Mutating a minibinder against a bacterial DUF4399 protein

The target, a bacterial DUF4399 domain-containing protein: MNLTSNIMAQPSAKEVRGAAPVVPVKNEPLPKLFVYPPLAGPLKLGQVVIQYRADNVHFVPVYGVGALDVSPRVGHVHVTVDNAAWHWADASGEPIILNGFLPGKHTVLIELADPTHKIIDSKEVSFIIPDVKKG

The starting design, a 66-residue minibinder: MKTTTIEIIFDEDDKDFPDEIIISKEEGVLVFEDKDGNEFEVPFPKGTIISFGNEDGKLKITLTKP

The predicted pose of the binder on its target:
Amino acid sequence: MNLTSNIMAQPSAKEVRGAAPVVPVKNEPLPKLFVYPPLAGPLKLGQVVIQYRADNVHFVPVYGVGALDVSPRVGHVHVTVDNAAWHWADASGEPIILNGFLPGKHTVLIELADPTHKIIDSKEVSFIIPDVKKG
Amino acid sequence: MKTTTIEIIFDEDDKDFPDEIIISKEEGVLVFEDKDGNEFEVPFPKGTIISFGNEDGKLKITLTKP
């Protein structure tokens, strides 16, 4: 028996959006992306392993406007390396594993996206690939 | 141990790149979908390490079987 808390009626998201940019209370919490720094162990060897997660979005490889009406929300991430002109979509929720970096500073942009690829949230991480060419 | 490499080659001659390639990691399979709706699947055994790289403006995907 969970108590039936928060039974207060709320205005529609459309009505709040029209009158104020903030939707202070809706029974549908806002999505949020969390991205952790690359794992230090692999990074020492030039491998980048980035863990991430999202609140209020389930990672599912389903795309298109028909998936926008699903509750709870579904989505994926877009991954861009070093500001490349391309990216890929990843809906697994599993750590992103990157190899092949030259030594030096690099960036990875991770964007939380809805099934129509509209960006909901984003986080950029930067890291240094060590120069290990001598043993 | 075995490594398989997939390279996705974008048109870099100052023409439009594909806006994106959708790569879905599902249980045991990578699914690629281009902007024209063509799908391509690459199965992999459990435990395969999948990594992505930027090599000369190309997306390079390696699948490494332990």

The site on the target comprised two stretches of strand, H87 to D90 and I97 to N99, with the loop residues P61, A84 to W86, A91, S92, E94 and G100 to L102 around them. Every structure and outcome here reflects how a prediction model saw the interface, and none was measured at the bench. The starting design, which the model could not place reliably on the target, was the first incumbent, meaning the best design so far. Mutations always refer to the binder.

Trial 1. F17L/L59E scored below the incumbent. It shrank an aromatic loop residue and put a charge in place of a leucine on strand 6. Neither design had a dependable position on the target, so contacts could not explain the difference.

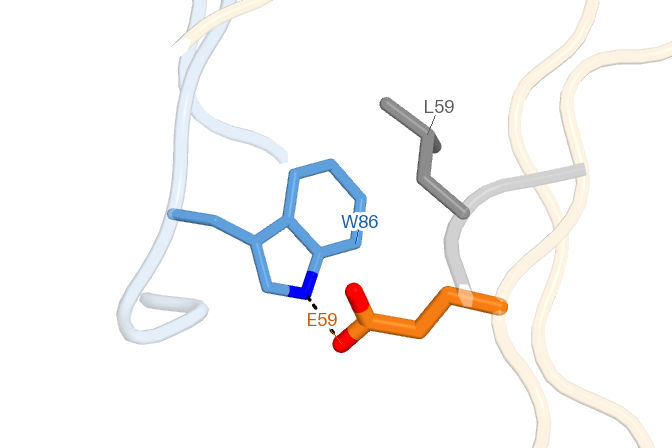
L59E near target W86, with the old binder overlaid on the new pose, the old side chain gray, the new one orange and the target blue. In every panel, a dashed line is a polar contact in that particular model; some don't hold up in repeat predictions, and the text doesn't count them.

Trial 2. F10G/I21N/I23L was less likely to bind, by the model, and its placement remained uncertain. Removing a ring from strand 1 and making strand 2 more polar may have weakened the binder's own fold.

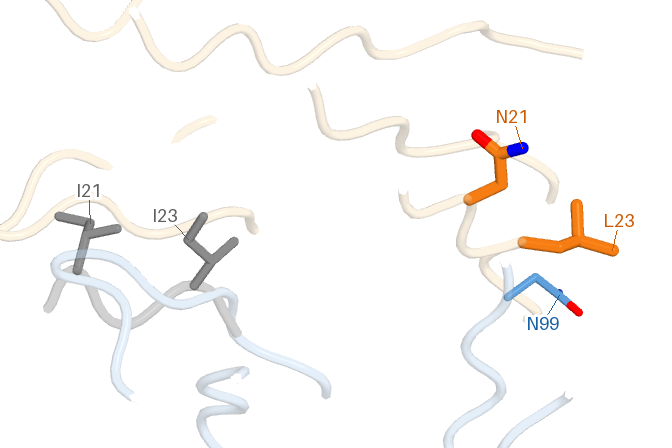
I23L and I21N with target N99, the old binder overlaid on the new pose.

Trial 3. D19I/I23V was predicted to boost binding and became the incumbent. A defined complex appeared, with binder strand 2 running along a target strand. I19 formed a main-chain hydrogen bond with target H87, and V23 did so with A89 while resting against W88 and D90. Isoleucine and valine are β-branched and favor extended strands far more than aspartate does, so D19I plausibly prepared this edge for pairing, though neither mutation was tried alone.

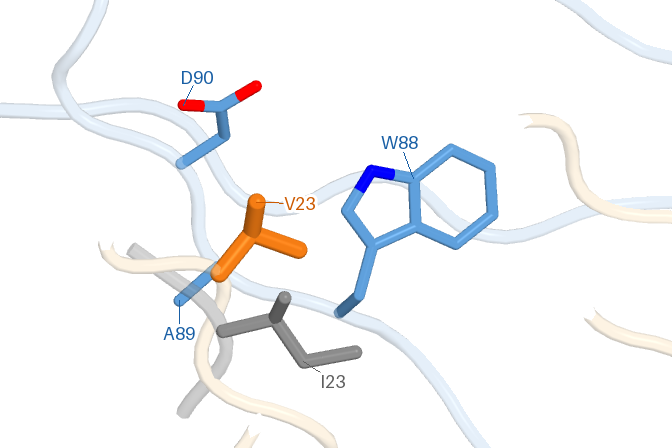
I23V beside target W88, A89 and D90.

Trial 4. I21Y/N54K scored below the incumbent, and the model no longer settled on a complex. Binder I21 had paired with the backbone of target H87 and A89 and lain against W88, while N54, on strand 5, had touched W86. Either a bulky ring or a new charge could have upset the fit around these tryptophans.

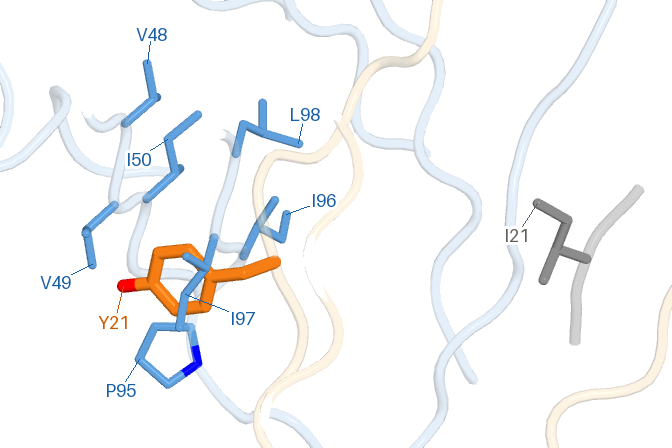
I21Y overlaid on the earlier pose, with target V48 to I50 and P95 to L98.

Trial 5. K25M/E33V/E55K was predicted to diminish binding sharply. Binder K25 had reached from its loop to form a salt bridge with target E94, whereas E33 had no regular contact and E55 only grazed G100 and L102. The variant could not be placed reliably. Methionine cannot form a salt bridge, which made it the natural suspect, though not a proven one.

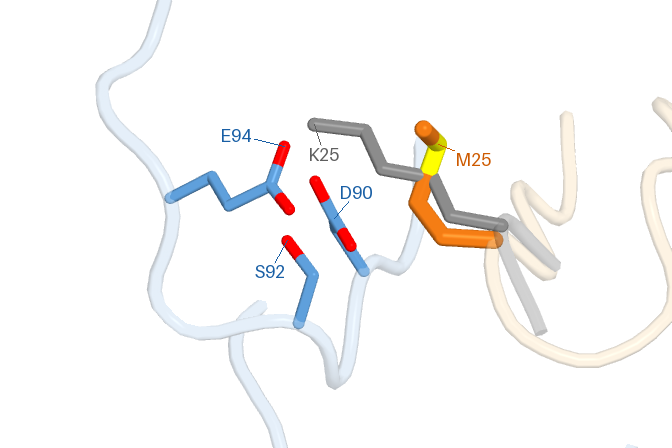
K25M overlaid on the earlier pose, near target D90, S92 and E94.

Trial 6. E20T/S24N/K25R scored far above the incumbent and replaced it. Where lysine had engaged target E94, R25 formed a salt bridge with D90, hydrogen-bonded to S92 and lay against both S92 and E94. Arginine's broad guanidinium group can serve several oxygen atoms at once, which probably suited this acidic patch. T20 stayed against target H87 but gave up the glutamate's hydrogen bond, and position 24 still had no lasting contact. Elsewhere, binder N54 met target F101. The contacts pointed to R25, but the gain belonged to the set.

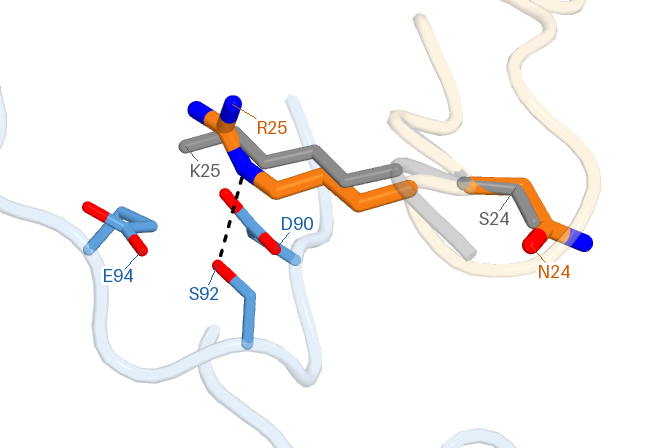
K25R and S24N with target D90, S92 and E94.

Trial 7. P18V/G53R/N54V was much less likely to bind, by the model, and had no trustworthy pose. Binder P18 had brushed target W86, G53 had skimmed N99 and F101, and N54 had rested on F101. There may have been no room for arginine where glycine had sat, although the other mutations could also have contributed.

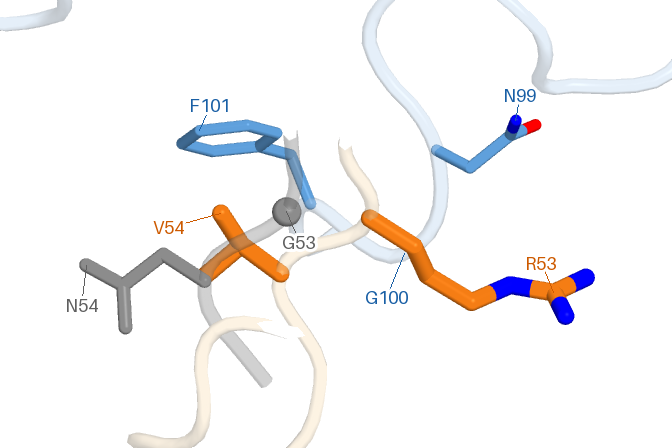
N54V and G53R overlaid on the earlier pose, with target N99, G100 and F101.

Trial 8. V23F/S51L/E55Y fell far below the incumbent, and the binder shifted. F23 kept its links to target A89 and D90 but lost W88. S51 had touched target I97 and hydrogen-bonded to N99, whereas leucine hardly reached either. Y55 bonded to the N99 backbone and leaned on G100, and strand 2 gained contacts with H87 and W86. However, binder F52 lost its main-chain pairing with I97 and N99, and N54 left F101. The larger side chains seemed to have pried strand 5 away.

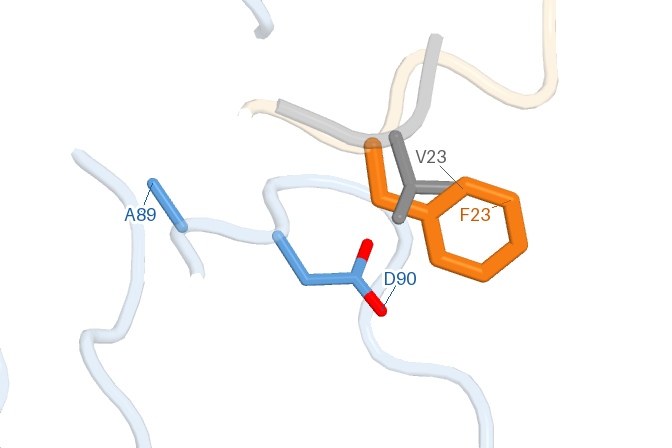
V23F with target A89 and D90, the old binder overlaid on the new pose.

Trial 9. With I19F/I21V, predicted binding dropped steeply. Both isoleucines had paired with the backbone of target H87, and I21 had also engaged A89 and W88. No reliable complex remained. Valine keeps the β-branch but offers less surface to a tryptophan, while phenylalanine loses the branch and adds bulk; the trial could not separate these effects.

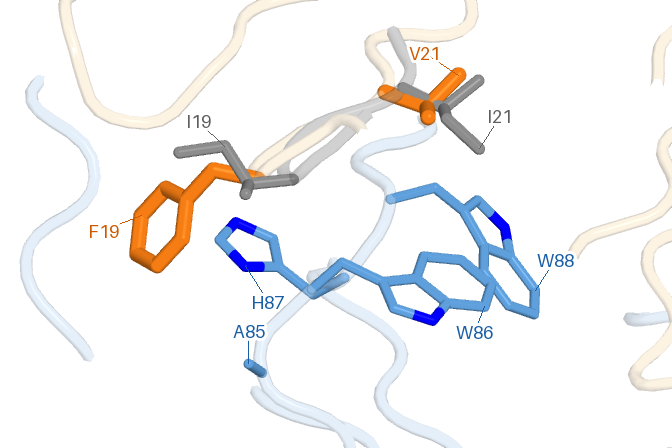
I21V and I19F along target A85 to W88.

Trial 10. I21H/F52H scored far below the incumbent. Both histidines still touched target W88, and H52 kept the pairing with I97 and N99, but H21 lost its main-chain bond to H87. The binder moved, with P18 taking over H87 from I19 and T20, and F10 replacing F17 against W86. Polar imidazoles were probably poor substitutes for hydrophobic side chains around W88.

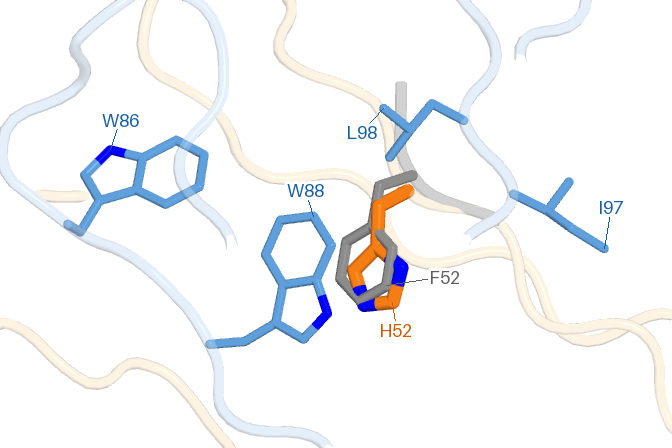
F52H among target W86, W88, I97 and L98.

Trial 11. I21H alone was far less likely to bind, by the model. The isoleucine's backbone pairing and its contact with target W88 gave way to an uncertain placement. This isolated position 21 and suggested that it needed a hydrophobic, strand-favoring side chain. The earlier tyrosine and valine variants, though accompanied by other mutations, hinted that size and shape mattered too.

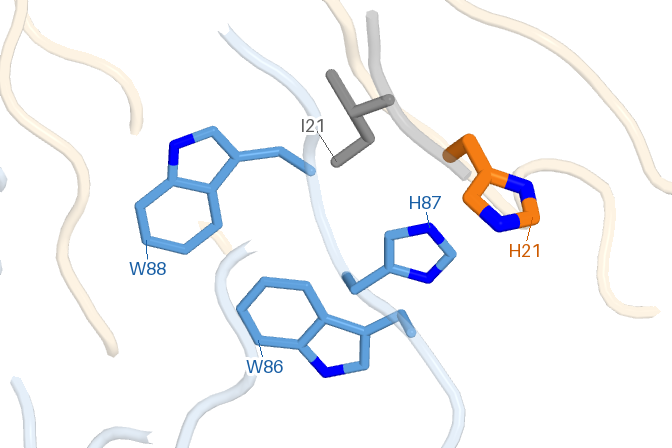
I21H overlaid on the earlier pose, beside target W86, H87 and W88.

Trial 12. I19V/R25N/E55D was predicted to diminish binding greatly, and the complex became ill defined. All the replacements were smaller. Binder I19 had bonded to target H87 through its backbone, and E55 had only brushed G100. The likeliest cost was at position 25, since a short, neutral asparagine could hardly reproduce arginine's network with target D90, S92 and E94.

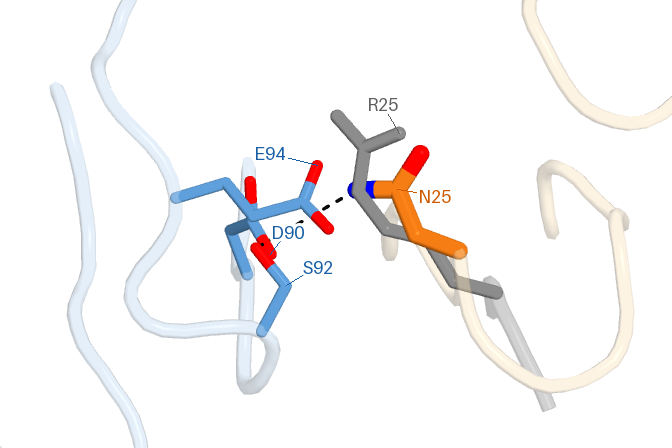
R25N near target D90, S92 and E94.

Trial 13. N54Q scored above the incumbent and was carried forward. Asparagine had rested on target F101; glutamine kept that contact while also lying against W86 and hydrogen-bonding to it. The extra methylene apparently let the same amide chemistry span the gap between the two aromatic residues. Binder G53 also gained a main-chain bond with target N99, S51 settled against N99, and I19 added a hydrogen bond to H87. As the sole mutation, N54Q earned the credit.

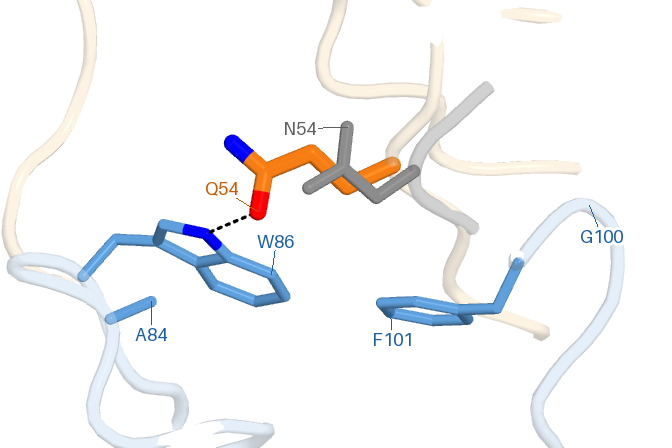
N54Q with target A84, W86, G100 and F101.

Trial 14. F10Y/T20E was much less likely to bind, by the model. Binder F10 had made no lasting target contact, but tyrosine reached W86, while E20 lay against H87 as threonine had. The binder shifted, breaking the bond between G53 and target N99 and parting E55 from L102. The new contact may have come at strand 5's expense.

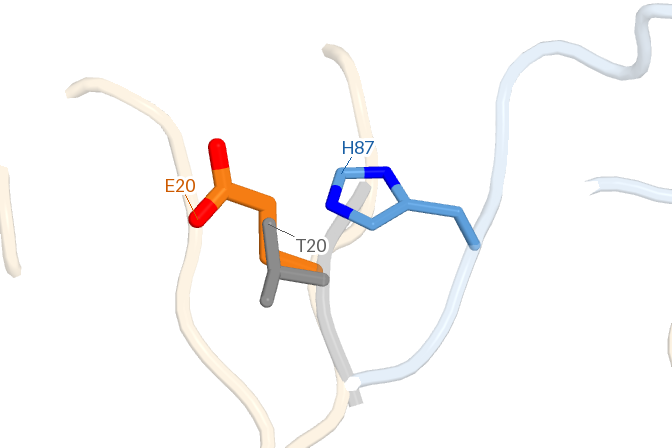
T20E beside target H87.

Trial 15. F10Y/N38D/L59A also scored far below the incumbent. Y10 touched target A85 and W86, and binder I21 gained W86 as well. Position 38 stayed out of the interface, and A59 still met W86, with less surface to offer than leucine. Again G53 lost its bond to target N99, and E55 lost L102.

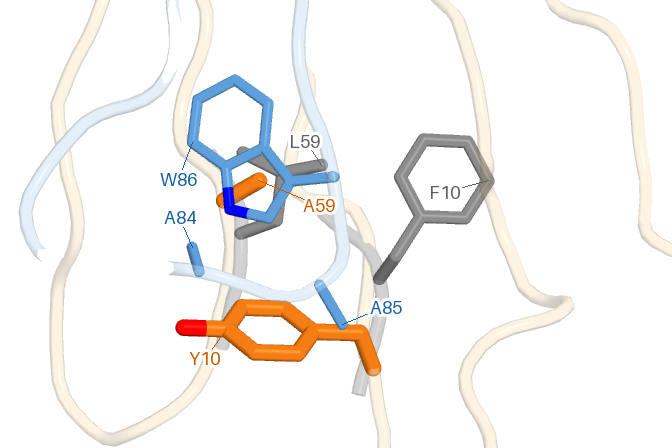
F10Y and L59A with target A84, A85 and W86, the old binder overlaid on the new pose.

Trial 16. F10Y/D13K brought a large fall in predicted binding. Position 13, in a loop, had no persistent target contact before or after. Y10 lay against target W86 and hydrogen-bonded to it, and I19 gained a main-chain bond with A85. In exchange, F17 left W86, I19 lost a bond to H87, and G53 lost N99. That last loss had accompanied every F10Y variant, suggesting that the added hydroxyl disturbed the fit around W86, although F10Y was never tested alone.

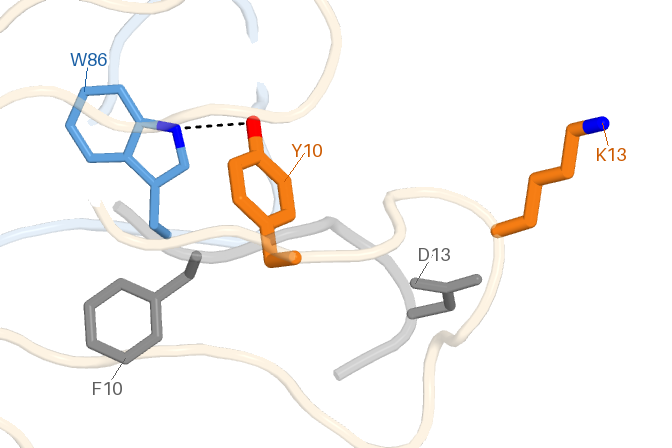
F10Y and D13K with target W86, the old binder overlaid on the new pose.

Trial 17. T20E/I61V scored about level with the incumbent, which was retained. E20 stayed against target H87 and recovered a hydrogen bond to it, while position 61, on strand 6, remained out of contact. Position 20 thus appeared tolerant, which further implicated F10Y in trial 14.

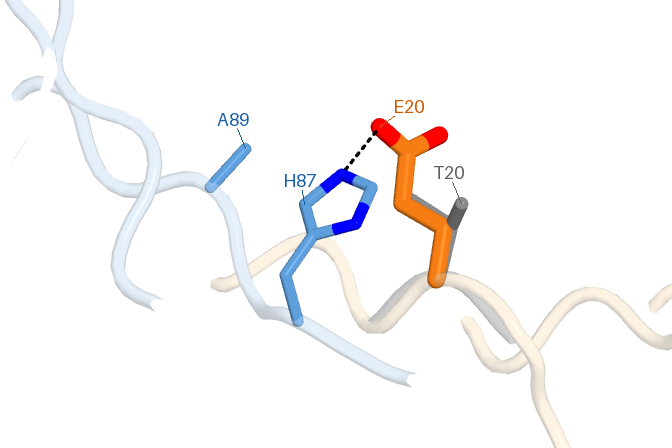
T20E with target H87 and A89.

The best design came from trial 13 and carried D19I/E20T/I23V/S24N/K25R/N54Q. It scored far above the start, with a confidently predicted interface.

Its sequence: MKTTTIEIIFDEDDKDFPITIIVNREEGVLVFEDKDGNEFEVPFPKGTIISFGQEDGKLKITLTKP

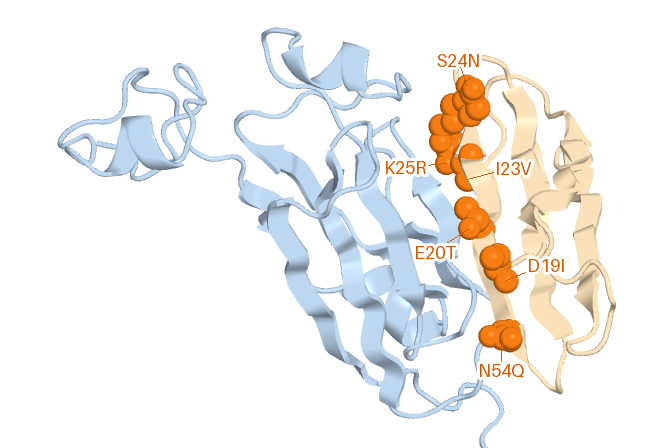
The final complex, with the target pale blue, the binder pale orange and side chains that differ from the start as orange spheres.

For this target, the predictions favored a binder that paired backbones with both target strands: positions 19, 21 and 23 along H87 and A89, and positions 52 and 53 along I97 and N99. The first group did best with β-branched hydrophobic residues, especially isoleucine at 21 against target W88. Binder F52 lay against both target tryptophans, and F17 and L59 also covered W86. The preferred polar residues were arginine at 25 for target D90, S92 and E94, and glutamine at 54 between W86 and F101, while position 20 accepted threonine or glutamate.

The model clearly disfavored histidine at 21. On evidence from combined mutations, it also argued against a neutral residue at 25, tyrosine at 10, aromatic rings at 19, 21 or 23, and bulk in place of S51 or G53. New side-chain contacts did not improve predicted binding when they came with a loss of backbone pairing.